# Editing a nanobody against a class-I glutamine amidotransferase

Target, a class-I glutamine amidotransferase from Oleiphilus messinensis (possibly a single domain): MAVAPDALVLSGGNDINEYSLRDRTEFALLNWAQARQLPVLGICRGMQLMATWAGTTLISIAGHVDTRHELNFIGNQDGLVAGIPREVNSYHNHAVRDCPEGFYVLAESADAVIEAIAHRQLNWQACMWHPEREPAFNLVDINRIRKLFGITS

Starting nanobody (VHH): QVQLQESGGGVVGPGGSLRLACAFSGRNSDLLEQAWFRQTPGEERDFVAAINVITGRTSYGDFVEGRFTITRDNAKNTVNLQMNFLKPEDTADYYCAAAEGYVPLDEFDYWGQGTQVTVSS

Backbone model:
């Protein structure tokens, strides 16, 4: 192998014309990352792909495109300490129906749409918002991502 | 063209079992999600079960409560639904469906004609 990446990031975009071929490739990358225990970050469509890989399905939703909404952290500590912002951007009209097997929910919107998940054993996390699109990079998001990839300053 | 044909429906008493099969014909190598839905007259279509063809992982509607099992038979090119402990409220038309990639449950592209399951009270 000429290249040996240390991590995988799955990001989203307009994918209307990339059905089975793209999905097969991205599932193969997830299998590859699992076998090597690489950290994985899924963003928006990347979260949906990780959830589908793990066995859940998607649903159509309304009210989550070109807006902002608050997050409810699912845990026993302050969401900001856990690296979950209180309010995020939203650009999605599809959502994960159920928390996939092997993962747990980190955050939901007020209408109970799953917005972030983490794997119970692997260094895998995913979120439906775009940390990269905030006007100023949220330190909470940056710190969570750095910790996921083992990058400490 | 892709064609989906269901079989195995019928009449059964409460607590009984049925096994539905959906045979695929035509070009179908890219159908990564395969699923079963059901519909009673006058109601919205309900999600029953789905299987991811690449990973083999499965998902079920809440009402299934562990009673149904979806499987894929690659040699026969079928997706099957084993239904156990059937209840009168399981009476419906059962539809096989498929999609080329991962899509929301309301965006599946390919559908069978349906097979009737009746659980007599």
């Amino acid at each position: 192998m000429a290249v040996a990446p240390d991590a995988l990031v799955l990001s989203g975009g307009n994918d209307i014309n990339e059905y089975s071929l793209r999905d097969r490739t991205e599932f193969a990358l997830l299998n590859w990352a699992q076998a090597r225990q690489l950290p994985v970050l899924g963003i928006c469509r990347g979260m949906q792909l990780m959830a589908t890989w793990a066995g859940t399905t998607l649903i159509s939703i309304a009210g989550h495109v070109d807006t902002r909404h608050e997050l409810n952290f699912i845990g026993n500590q302050d969401g900001l300490v856990a690296g979950i912002p209180r309010e995020v951007n939203s650009y999605h009209n599809h959502a994960v129906r159920d928390c996939p097997e092997g993962f747990y929910v980190l955050a939901e919107s007020a209408d109970a749409v799953i917005e972030a998940i983490a794997h119970r054993q692997l260094n895998w996390q995913a979120c439906m918002w775009h940390p990269e699109r905030e006007p100023a990079f949220n330190l909470v998001d940056i710190n969570r991502i750095r910790k996921l990839f083992g990058i400490t300053s | 063209q892709v064609q989906l044909q269901e079989s195995g429906g019928g009449v059964v008493g409460p607590g009984g079992s049925l096994r539905l099969a959906c045979a695929f014909s035509g070009r179908n190598s890219d159908l990564l999600e395969q699923a079963w839905f059901r519909q009673t007259p006058g109601e919205e279509r309900d999600f029953v079960a789905a299987i991811n063809v690449i990973t083999g992982r499965t998902s079920y509607g809440d009402f299934v409560e562990g009673r149904f099992t979806i499987t894929r038979d690659n040699a026969k090119n079928t997706v099957n639904l084993q239904m156990n402990f059937l209840k009168p409220e399981d009476t419906a038309d059962y539809y096989c469906a498929a999609a080329e990639g991962y899509v929301p449950l309301d965006e599946f592209d390919y559908w069978g004609q349906g097979t009737q399951v009746t659980v007599s009270s």

The target site includes helical residues such as D23, R24, F27 and T52, a strand carrying L58 to S60, nearby H94, and loops holding G55 to T57, R97 and D98. Numbering runs sequentially along each chain, without an antibody scheme.

Every structure and binding effect described here is computed, and none is measured. Each mutant is built from, and compared with, the best design so far, the incumbent. All edits are to the nanobody.

## P104S

P104 in CDR3 rests against the target's L58, I59 and H94. What does serine do here?

Prediction: Binding is reduced, and the mutant cannot be placed reliably. A hydroxyl probably suits this largely nonpolar patch poorly.

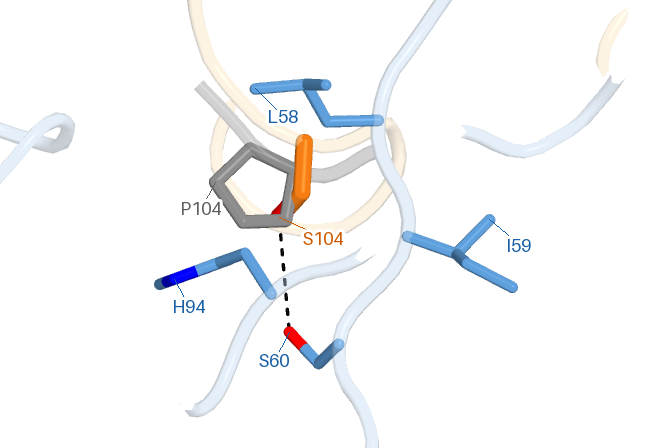
P104S beside the target's L58, I59, S60 and H94, with the old side chain gray, the new one orange and target residues blue. These views use one predicted model apiece and draw its polar contacts as dashes; a bond that most other predictions lack is treated as absent in the text.

## I54M

I54 in CDR2 lies against the target's R24 and F27. Does a longer, unbranched side chain matter?

Prediction: Binding is essentially unchanged, so the incumbent stays. Methionine meets the same residues, and the nanobody's D30 gains a salt bridge to R24. Either hydrophobic shape seems acceptable.

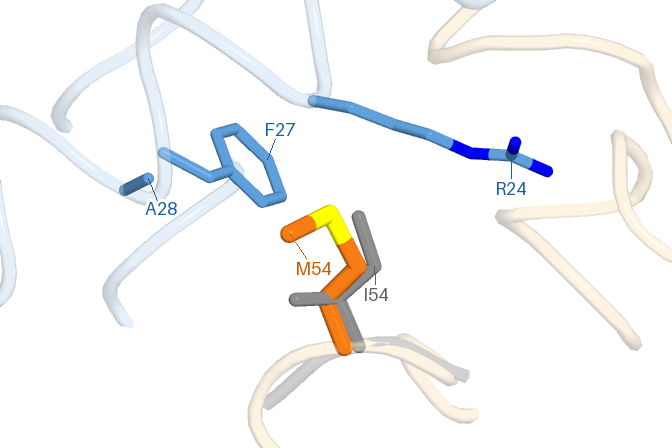
I54M with the target's R24, F27 and A28.

## N52V

N52 in CDR2 hydrogen-bonds to the backbone of the target's T52. How does valine compare?

Prediction: The edit reduces binding and leaves the docking uncertain. Valine's side chain cannot make that bond, which may matter in this particular design.

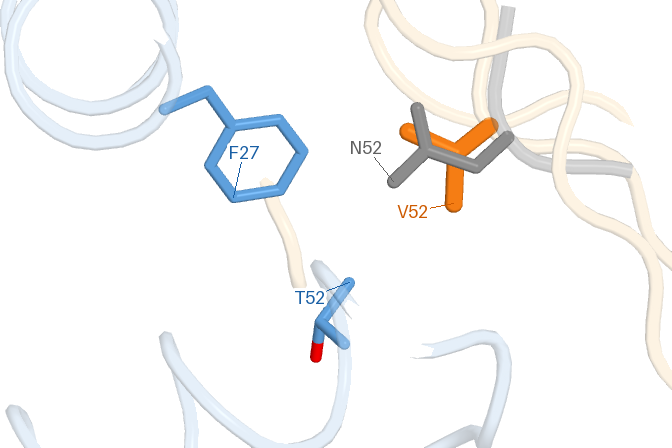
N52V with the target's F27 and T52.

## E33Q + I54M + P104A

E33 in CDR1 grazes the target's T57, I54 meets R24 and F27, and P104 meets L58, I59 and H94. What happens when all three change?

Prediction: Binding is improved, and this mutant becomes the incumbent. Q33 has no lasting partner, M54 also reaches the target's A28, and A104 keeps L58 and I59. The nanobody's L32 gains contact with F27, and its E107 settles against H94. I54M made no difference alone, and the gain cannot be assigned to one edit.

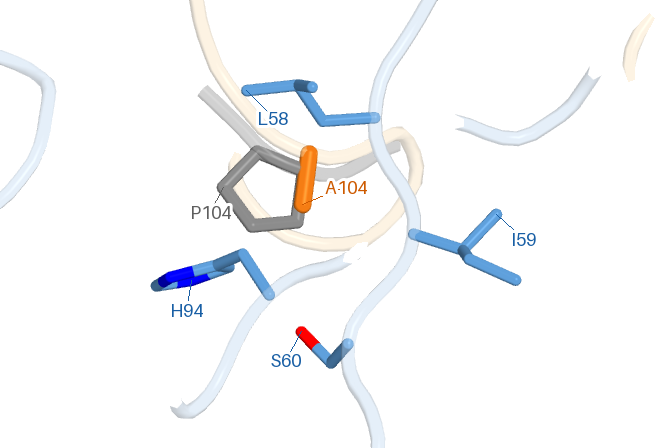
P104A with the target's L58, I59, S60 and H94.

## Y102R

In the incumbent, CDR3's Y102 touches the target's I16, F27 and T52, and its backbone hydrogen-bonds to D23. How does arginine fare?

Prediction: Reduced binding. R102 keeps the backbone bond, forms a salt bridge with D23 and hydrogen-bonds to Q48. However, it loses I16 and F27 and lies against the target's R45, L49 and L58. Holding a positive charge beside another arginine and among leucines probably costs more than the new bonds repay.

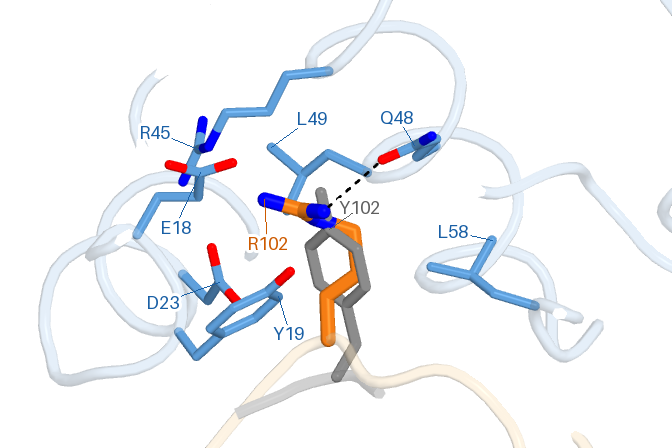
Y102R with target residues including D23, R45, Q48, L49 and L58.

## L32I

L32 in CDR1 leans on the target's D23, R24 and F27. What follows from moving its branch point?

Prediction: Binding is reduced. I32 retains R24 and F27 but loses D23, while the nanobody's D62 comes near the similarly charged D98. Leucine may fit this helix better in the present setting.

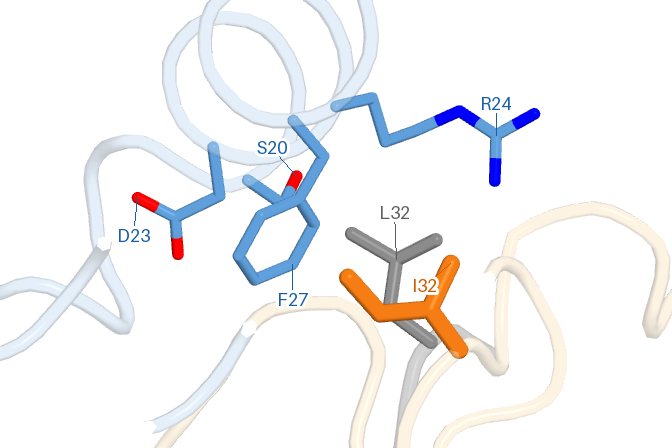
L32I with the target's S20, D23, R24 and F27.

## R57W + Y102L + L105Y

R57 in CDR2 contacts the target's A54 and G55, hydrogen-bonding to the A54 backbone. Y102 meets I16, D23, F27 and T52. L105 in CDR3 covers T57 and shares a backbone hydrogen bond with L58. What does reshaping all three do?

Prediction: Binding is greatly reduced, with no dependable model of the complex. The new aromatic rings may crowd the interface, but no edit can be singled out.

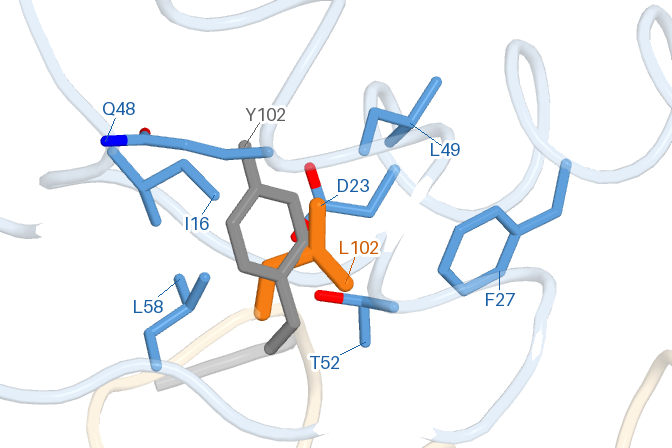
Y102L with target residues including D23, F27, L49, T52 and L58.

## N52H + Y102K + D109L

N52 bonds to the target's T52 backbone, Y102 sits by D23 and F27, and CDR3's D109 brushes N17. How does this combination perform?

Prediction: A large reduction in binding follows, and the orientation is unresolved. Lysine could share arginine's difficulty near the target's R45, though the other edits may contribute.

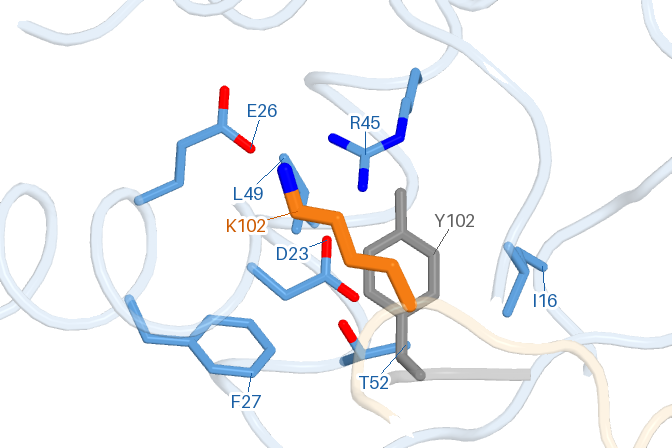
Y102K, laid onto the earlier design's pose, with target residues including D23, F27, R45 and T52.

## Y102V

Y102 still spans the target's I16, F27 and T52, with its backbone bonded to D23. What does a much smaller side chain do?

Prediction: Binding is improved, making this the incumbent. V102 nestles among the target's D23, F27, L49, T52 and L58, and its backbone now bonds to R45 as well. The nanobody's D30 gains a backbone bond to R24, and N52 meets F27. A compact hydrophobic group probably lets the loop seat more closely.

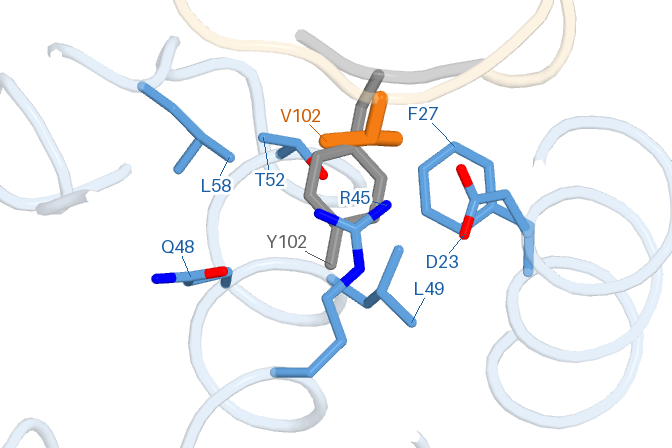
Y102V with target residues including D23, F27, R45, L49, T52 and L58.

## L31E + N52D + E100M + G101D

N52 now lies against the target's F27. CDR1's L31 skims R24, while in CDR3, E100 skims S20 and R24, and G101 skims S20 and D23. What comes of a more acidic surface?

Prediction: Binding is sharply reduced, and no trustworthy placement emerges. Aspartate beside F27 may be unfavorable, but the cause remains open.

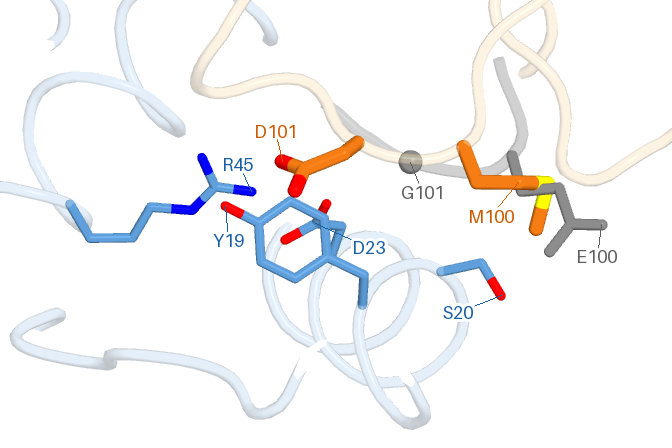
G101D and E100M, laid onto the earlier design's pose, with the target's Y19, S20, D23 and R45.

## G101W + A104M + D106W

Within CDR3, G101 lightly contacts the target's S20 and D23, A104 meets L58 and I59, and D106 hydrogen-bonds to S60. What is the effect of enlarging them?

Prediction: The mutant's binding is greatly reduced and its position uncertain. Combined bulk and removal of the aspartate that bonds to S60 are plausible causes.

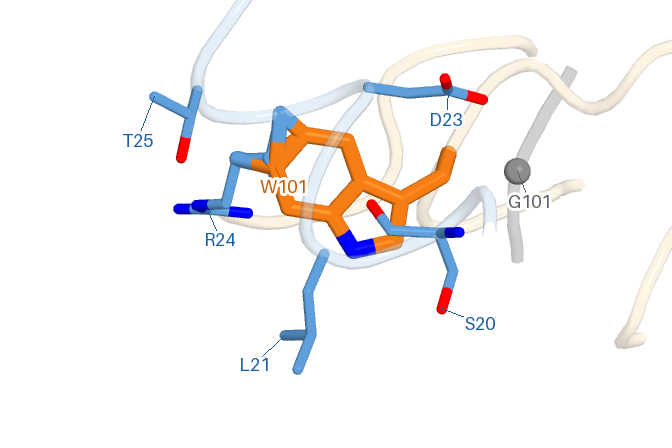
G101W with target residues including S20, D23 and R24.

## S29D + L32I + Q34M + N52I

CDR1's S29 and Q34 have no persistent target partners. L32 meets the target's R24 and F27, and N52 also meets F27. Where do these edits lead?

Prediction: Binding is about unchanged, and the incumbent stands. D29 makes a backbone bond to R24, I32 adds D23, I52 adds T52, and M34 remains unengaged. The nanobody's D30 forms a salt bridge with R24, while its R57 loses G55. The earlier cost of L32I may be offset or absent here.

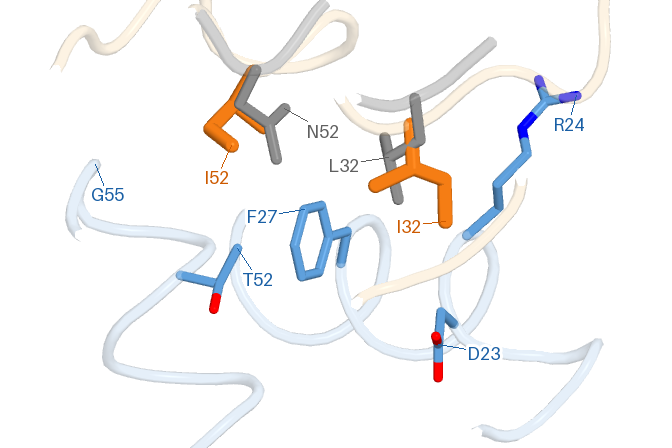
L32I and N52I with target residues including D23, R24, F27 and T52.

## D30E + A50S + R57I + S59G

D30 in CDR1 makes a backbone bond to the target's R24. In CDR2, A50 grazes T57, R57 bonds to A54 and touches G55, and S59 skirts G55 to T57, R97 and D98. What do the replacements bring?

Prediction: Greatly reduced binding. E30 and S50 behave like their predecessors, I57 lies on W53 and A54 without the hydrogen bond, and G59 grazes only G55. Losing that bond and loosening CDR2 may contribute, but the contacts hardly explain so large a drop.

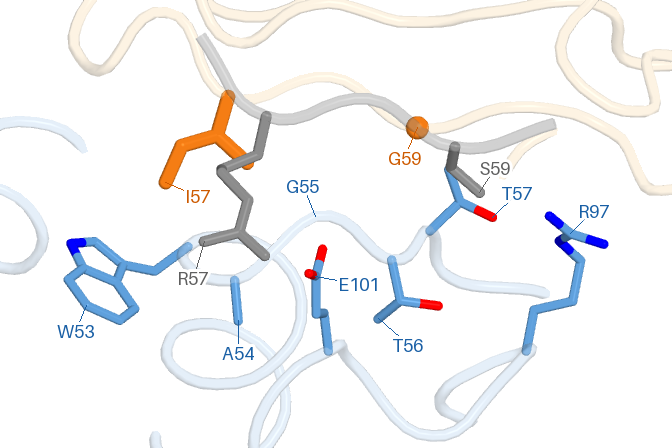
R57I and S59G with target residues including W53, A54, G55 and T57.

## N52Q + T58L + S59R

In CDR2, N52 meets the target's F27, T58 brushes G55, and S59 lies loosely near T57, R97 and D98. How do longer side chains fare?

Prediction: Binding is reduced by a wide margin. Q52 and L58 keep the old contacts. R59 forms a salt bridge with the target's D98 but approaches positive R97, which loses its contacts with framework residues F47 and Y60. Disturbing R97 probably outweighs the new charge pair.

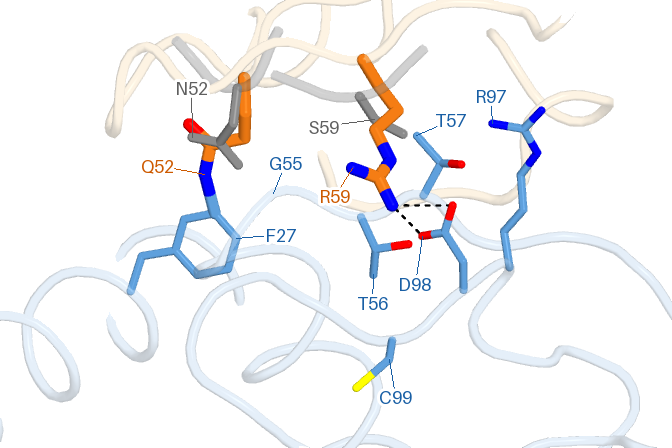
S59R and N52Q with target residues including F27, T57, R97 and D98.

## N52V + R57K + G101E + V103T

N52 meets the target's F27, R57 holds A54 and G55, G101 skims S20 and D23, and CDR3's V103 rests on Y19. What does this set do?

Prediction: Binding is improved, and the mutant takes over as incumbent. V52 keeps F27, K57 touches A54 without a hydrogen bond, E101 meets S20, and T103 only brushes L58 and H94. The nanobody's D30 trades its backbone bond to R24 for a salt bridge, L32 gains D23, and Q33 reaches T52, though M54 loses its hold on R24. No edit is isolated. N52V may be tolerated now because the incumbent's N52 was already resting on F27 instead of bonding to T52.

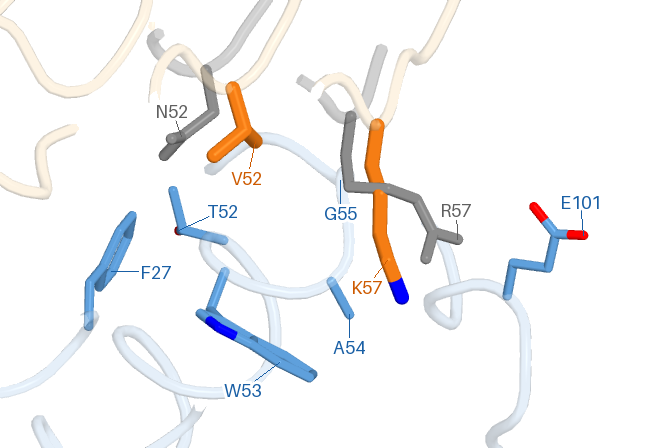
R57K and N52V with target residues including F27, T52, A54 and G55.

## The resulting design

The best design overall: QVQLQESGGGVVGPGGSLRLACAFSGRNSDLLQQAWFRQTPGEERDFVAAIVVMTGKTSYGDFVEGRFTITRDNAKNTVNLQMNFLKPEDTADYYCAAAEEVTALDEFDYWGQGTQVTVSS

It carries E33Q + N52V + I54M + R57K + G101E + Y102V + V103T + P104A. Predicted binding is greatly improved over the start, with moderate confidence in the interface.

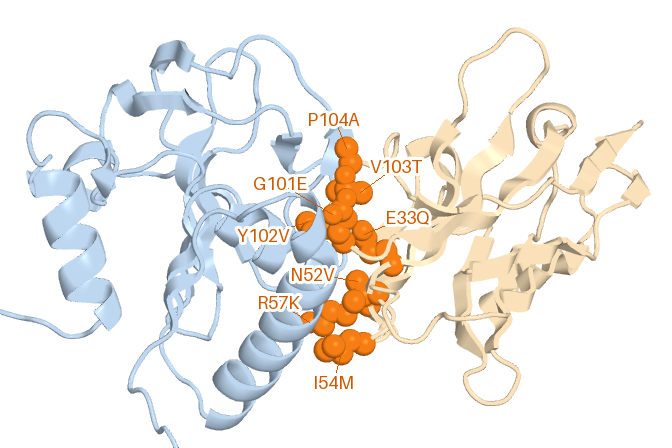
The final complex, with the target pale blue, the nanobody pale orange and side chains that differ from the start as orange spheres.

## What this target wants

The predictions most clearly favor a compact hydrophobic residue at nanobody position 102, among the target's F27, L49 and T52, with its backbone bonded to D23 and R45. They also favor hydrophobic cover for F27 from positions 32 and 54, joined by 52 when the surroundings allow, and alanine or proline at 104 against L58 and I59.

The best model retains polar links from the nanobody's D30, Y60, L105, D106 and E107 to the target's R24, R97, L58, S60 and H94, respectively. Those from Y60 and L105 use the backbone.

The predictions disfavor serine at 104 and positive charge at 102. Less certainly, since these edits came in groups, they disfavor arginine at 59 and several bulky additions to CDR3. A new salt bridge is no guarantee of better predicted binding when it brings like charges together.